User: The target is a tyrosine-type recombinase/integrase from Enterobacteriaceae: EKKEAQAENSGAYTFETIAREWHASNKRWSEDHRSRVLRYLELYIFPHIGSSDIRQLKTSHLLAPIKKVDASGKHDVAQRLQQRVTAIMRYAVQNDYIDSNPASDMAGALSTTKARHSPALPSSRYPE

The starting binder is a nanobody: EVQLVESGGGLVQAGGSLRLSCVASGILLDDRASAWYRQPPGNERDWVATIHGDETDYADSVKGRFTVSRDNAKNTLYLQMNSLEPEDTATYYCWDSYYRIWGQGTLVTVSS

Where do they meet?

Advisor: On a mostly helical part of the target. Numbering runs sequentially along each chain, without an antibody scheme. The binder's CDR2 loop meets target Ala24, Ser25 and Arg34, while CDR3 lies against target Ala12, Tyr13, Thr17, Glu21 and Tyr97. All structures and outcomes here are predictions, untested by experiment.

User: Each mutant builds on the best design so far, the baseline. How would L29S change the interaction with the target?

Advisor: It is predicted to strengthen it, so this becomes the baseline. Neither leucine nor serine at this CDR1 position keeps a steady target contact. Binder Arg32 gains a hydrogen bond to target Tyr97, so the benefit may be indirect.

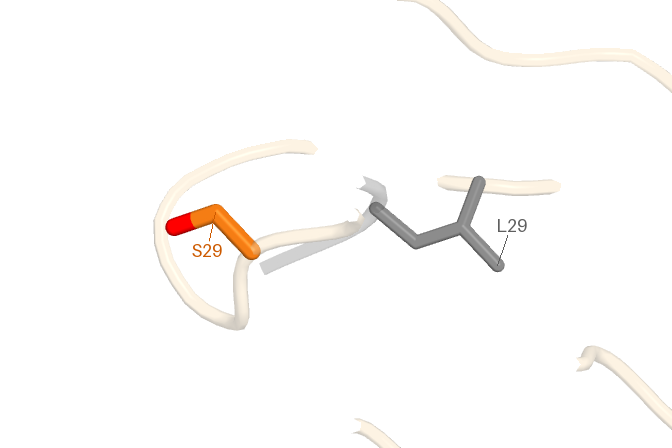
L29S with the old binder laid onto the new pose, old side chain gray and new orange; target residues, blue in close-ups, are too distant to appear. In every panel, a dashed line is a polar contact in that particular model; a bond that most other predictions lack is treated as absent in the text.

User: How do H52Q, E55Y, D57I and R100W together affect recognition?

Advisor: Predicted recognition suffers badly, and no reliable pose emerges. The swaps replace CDR2 residues touching target Ala24, Lys27 and Arg34, plus the CDR3 arginine paired with target Glu21. Losing salt bridges probably hurts, but no single swap can be blamed.

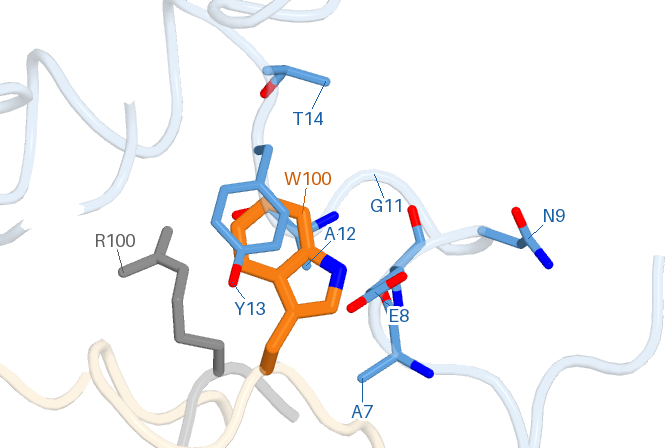
R100W laid onto the earlier pose, near target Ala12, Tyr13 and Thr14.

User: Identify the impact of R100K on predicted binding strength.

Advisor: It drops sharply, with no dependable pose. Binder Arg100 forms a salt bridge with target Glu21, hydrogen-bonds to target Tyr97 and the Ala12 backbone, and rests against target Tyr13 and Tyr97. Lysine keeps the charge, but probably cannot replace arginine's flat guanidinium group, which donates hydrogen bonds in several directions.

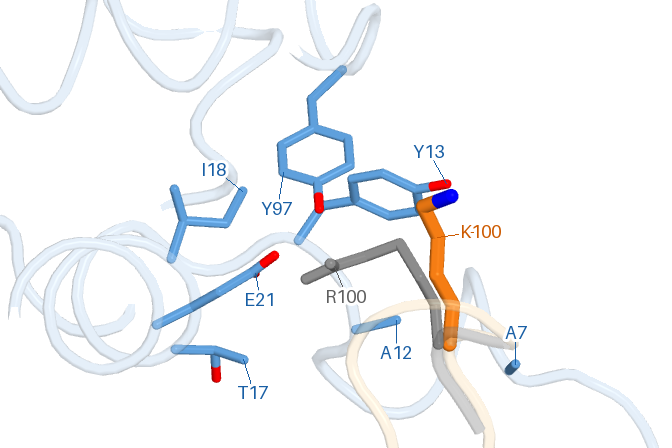
R100K laid onto the earlier pose, near target Ala12, Tyr13, Glu21 and Tyr97.

User: After Y99N, is the binder expected to bind more or less avidly?

Advisor: Less avidly, the predictions suggest, so binder Tyr99 stays. Neither side chain at this CDR3 position touches the target consistently, and the contacts don't explain the loss.

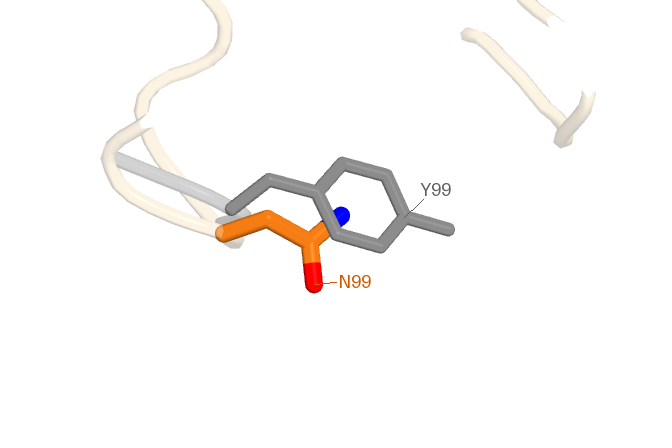
Y99N, with no target residue near enough to draw.

User: How would D57T change the interaction?

Advisor: It is expected to strengthen it, and joins the baseline. In CDR2, Asp57 pairs with target Arg34 but also sits near the negative target Glu31. Neutral threonine hydrogen-bonds to Arg34, plausibly keeping that link while easing repulsion.

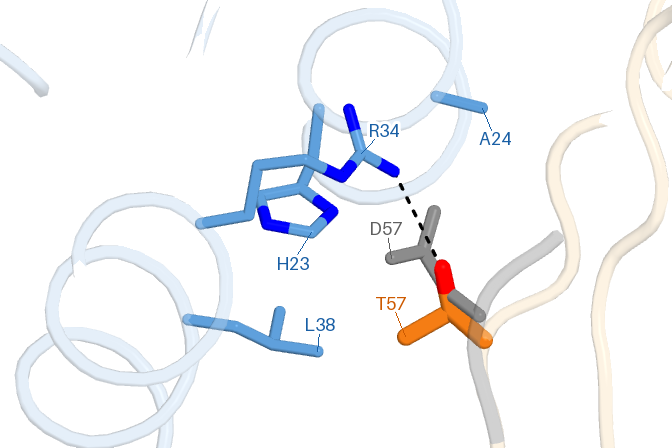
D57T beside target His23, Ala24, Arg34 and Leu38.

User: Help me understand the effect of E55N on recognition.

Advisor: Predicted recognition improves, and this swap is kept too. In CDR2, Glu55 lies against target Lys27 and forms a salt bridge with target Arg34. Asparagine gives up the bridge, still touches Lys27 and hydrogen-bonds to the target's Ala24 backbone. Its amide can donate a hydrogen bond, unlike a carboxylate, which may suit this spot.

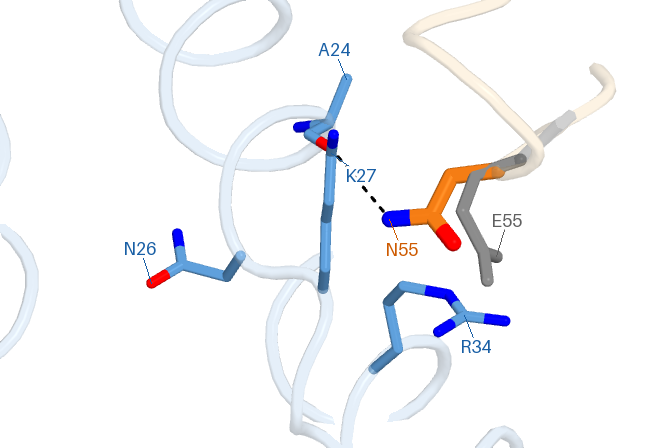
E55N beside target Ala24, Asn26, Lys27 and Arg34.

User: What is the impact of R100T?

Advisor: Computed binding strength falls steeply, and the binder cannot be placed with confidence. Threonine is short and neutral, so it presumably cannot span the gap to target Glu21 and Tyr97 as arginine does.

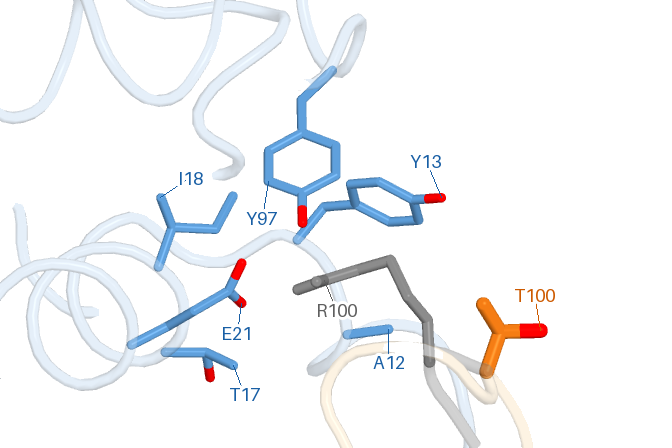
R100T laid onto the earlier pose, near target Tyr13, Glu21 and Tyr97.

User: After R32H, D54S, T57D and S97G, is modelled binding more or less avid?

Advisor: More avid, it seems, and all four enter the baseline. Binder Thr57 by now only grazes target His23 and Leu38, whereas the restored aspartate hydrogen-bonds to His23 and pairs with target Arg34. With binder positions 54 and 55 now neutral, its charge may be easier to accommodate.

Binder His32 loses arginine's hydrogen bonds to target Asn95 and Tyr97, binder Gly97 only brushes target Glu21 where serine packed, and position 54 has no steady contact either way. Elsewhere, binder Asn55 adds contact with target Arg34 and a hydrogen bond to the target's Asn26 backbone, while binder Trp95 gains one to Glu21. No swap can be credited alone.

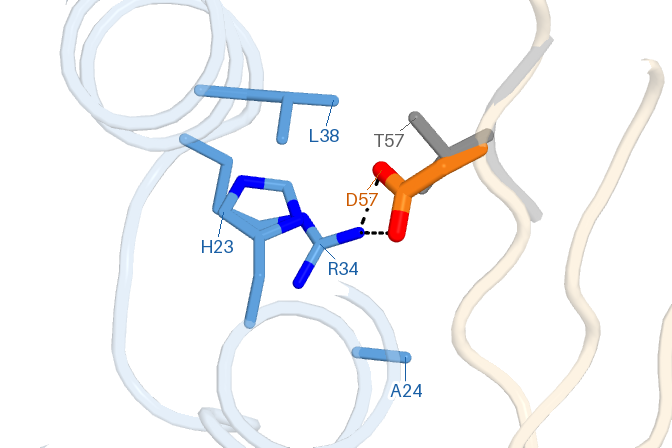
T57D beside target His23, Ala24, Arg34 and Leu38.

User: How would D57Y change the interaction?

Advisor: It is predicted to weaken it greatly, leaving no credible pose. Tyrosine removes the carboxylate that engages target His23 and Arg34, and its ring may be too bulky where aspartate and threonine both fit.

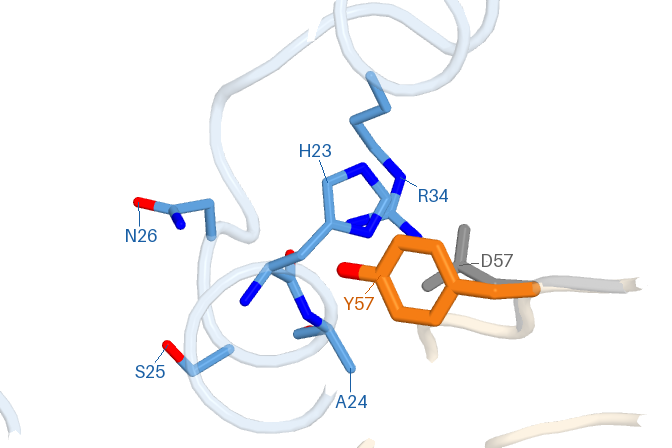
D57Y laid onto the earlier pose, near target His23, Ala24 and Arg34.

User: I wonder what A33P, T56P, D57T and R100F do to recognition.

Advisor: Modelled recognition suffers severely, and the pose is uncertain. Binder Ala33 touches target Glu21 and binder Thr56 skims target Arg34, so prolines could distort both loops near the interface. The other swaps remove the charges paired with those same target residues. The effects can't be separated.

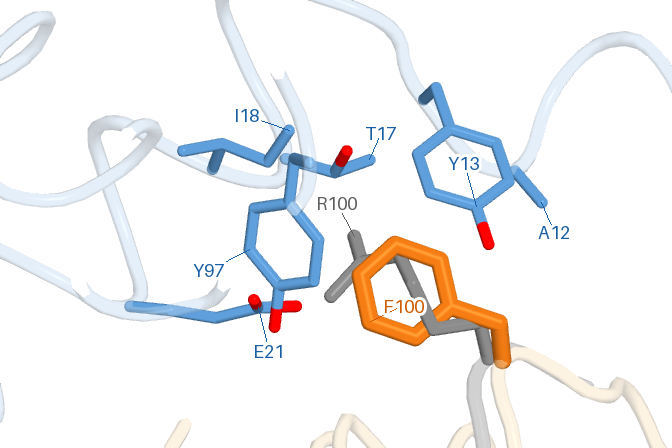
R100F laid onto the earlier pose, near target Tyr13, Ile18, Glu21 and Tyr97.

User: Identify the impact of R100K on the present baseline.

Advisor: Predicted binding strength decreases greatly, though this time there is a pose. Lysine still lies against target Tyr13 and Tyr97 and bonds to the target's Asn95 backbone. However, it loses the salt bridge to target Glu21 and the hydrogen bonds to target Ala12 and Tyr97, and binder Trp95 loses its bond to Glu21. New contacts from binder His52 and Trp102 don't compensate, suggesting that charge alone is insufficient.

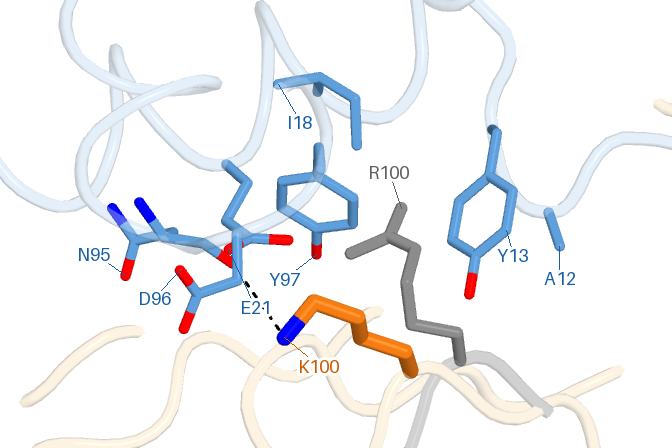
R100K among target Ala12, Tyr13, Glu21, Asn95 and Tyr97.

User: After R100S, is predicted binding more or less avid?

Advisor: Far less avid, it appears, with no trustworthy pose. Serine can hydrogen-bond, but is probably too small to fill the space arginine occupies among target Ala12, Tyr13, Ile18 and Tyr97.

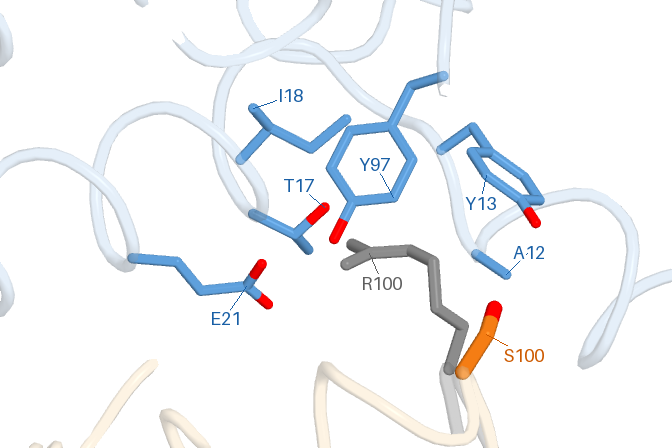
R100S laid onto the earlier pose, near target Ala12, Tyr13, Ile18 and Tyr97.

User: How would H52A change the interaction?

Advisor: By the predictions, it likely wouldn't change it, so the baseline keeps histidine. In CDR2, His52 rests on target Ala24 and Ser25. Alanine retains the Ala24 contact and hydrogen-bonds through its backbone to target Lys27, while binder Thr50 also meets Ala24. These gains may offset the missing ring.

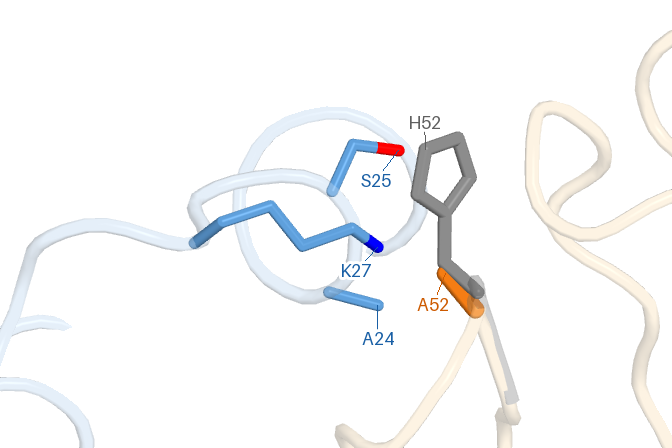
H52A beside target Ala24, Ser25 and Lys27.

User: What happens to recognition with A33R, D57H, W95M and G97I?

Advisor: It suffers heavily in the predictions, which settle on no clear pose. Binder positions 33 and 97 both adjoin target Glu21, where larger side chains may crowd the interface. The mutant also removes the tryptophan bonded to Glu21 and the aspartate paired with target Arg34. Any of these could contribute.

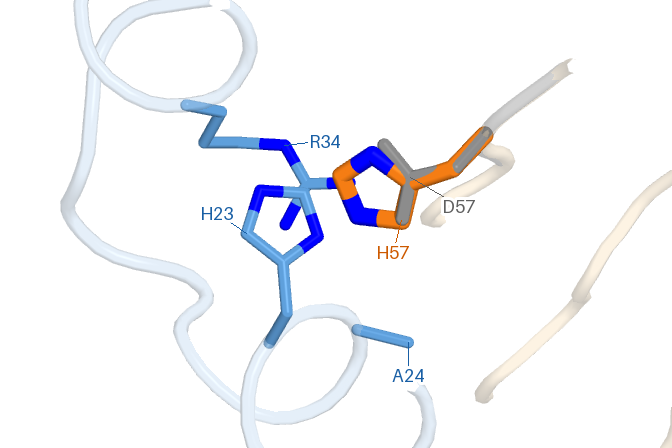
D57H laid onto the earlier pose, near target His23, Ala24 and Arg34.

User: Identify the impact of A33K, N55Y, W95K and R100N.

Advisor: Computed binding strength drops a long way, without a reliable pose. The binder loses Asn55's amide, which bonds to the target backbone, and both Trp95 and Arg100, which hold target Glu21. The added lysines apparently cannot make up for this, despite complementing that glutamate's charge.

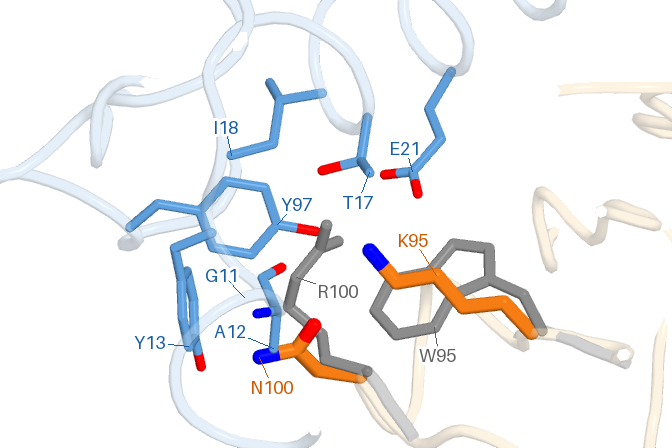
R100N and W95K laid onto the earlier pose, near target Ala12, Tyr13, Glu21 and Tyr97.

User: After H32R, H52W, S54D and N55E, is expected binding more or less avid?

Advisor: Less avid, it seems, and the modelled pose changes. Binder Trp52 lies against target Ser35, Arg36 and Arg39 instead of Ala24 and Ser25. Binder Glu55 loses asparagine's bonds to the target backbone, while binder positions 32 and 54 still lack steady contacts. The larger ring or the added negative charge may drive the shift.

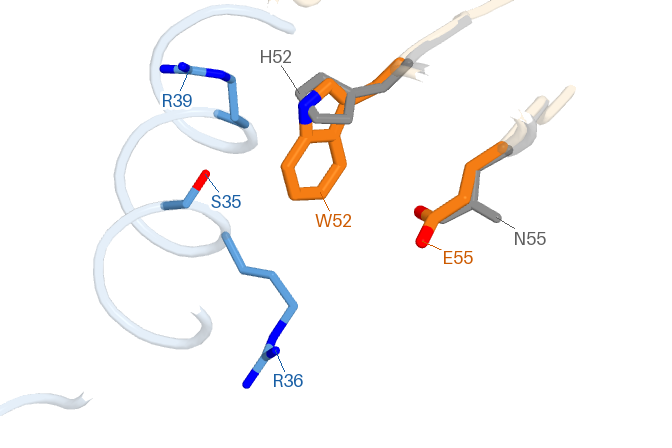
H52W and N55E with the old binder laid onto the new pose, showing target Ser35, Arg36 and Arg39.

User: How would D31K, H52A, G53R and Y98R change the interaction?

Advisor: They are predicted to weaken it. Binder Ala52 keeps target Ala24 but loses Ser25, and binder positions 31 and 98 make no lasting contact before or after. Binder Arg53 presses against target Lys27, which glycine hardly reaches, putting like charges together. Since H52A alone is about neutral, the added positive charge is a plausible cause.

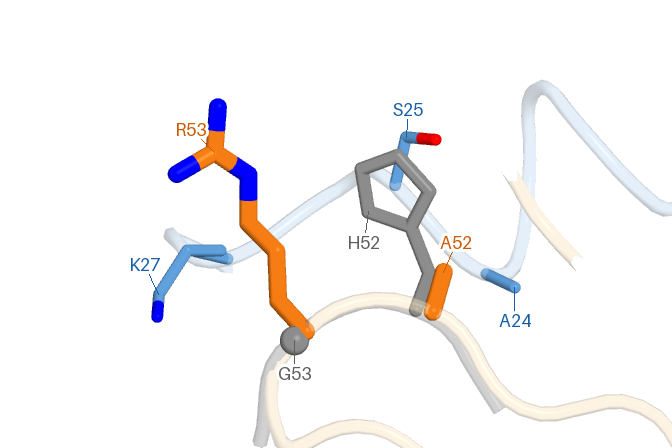
H52A and G53R beside target Ala24, Ser25 and Lys27.

User: Which design is best overall?

Advisor: The baseline carrying L29S, R32H, D54S, E55N and S97G, with position 57 back to aspartate. It is predicted to bind far better than the start, with a confidently modelled interface: EVQLVESGGGLVQAGGSLRLSCVASGILSDDHASAWYRQPPGNERDWVATIHGSNTDYADSVKGRFTVSRDNAKNTLYLQMNSLEPEDTATYYCWDGYYRIWGQGTLVTVSS

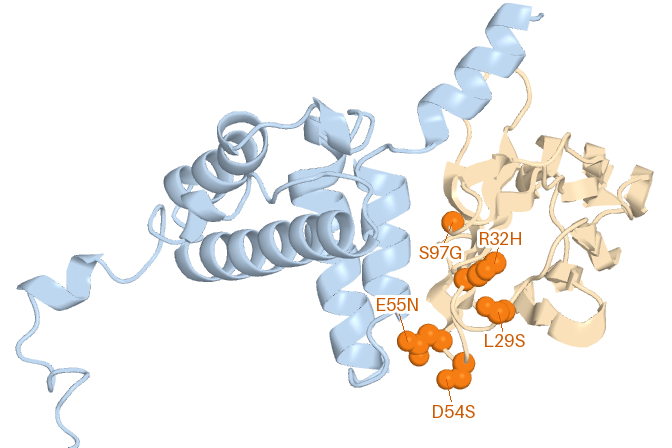
The final complex, target pale blue and binder pale orange, with side chains that differ from the start as orange spheres.

User: What does this target want from a binder?

Advisor: Above all, the predictions favor arginine at binder position 100, pairing with target Glu21 and fitting among target Ala12, Tyr13, Ile18 and Tyr97. Every mutant replacing it fares far worse, even with lysine. Binder Trp95 and the small Ala33 and Gly97 also surround Glu21, though none is varied alone.

In CDR2, they favor asparagine at 55 for the target's Ala24 and Asn26 backbone, and a compact polar residue at 57 for target Arg34: aspartate in the final design, threonine in the earlier, more acidic loop. Position 52 accepts histidine or alanine. In the binder's framework, Trp47 rests on target Arg20 and Leu38, and Asp60 pairs with target Arg39, but no swap probes either.

The predictions argue against tyrosine at binder position 57 and asparagine at 99. More tentatively, since the evidence comes from combined swaps, they disfavor prolines at 33 and 56, extra bulk beside target Glu21 and positive charge beside target Lys27.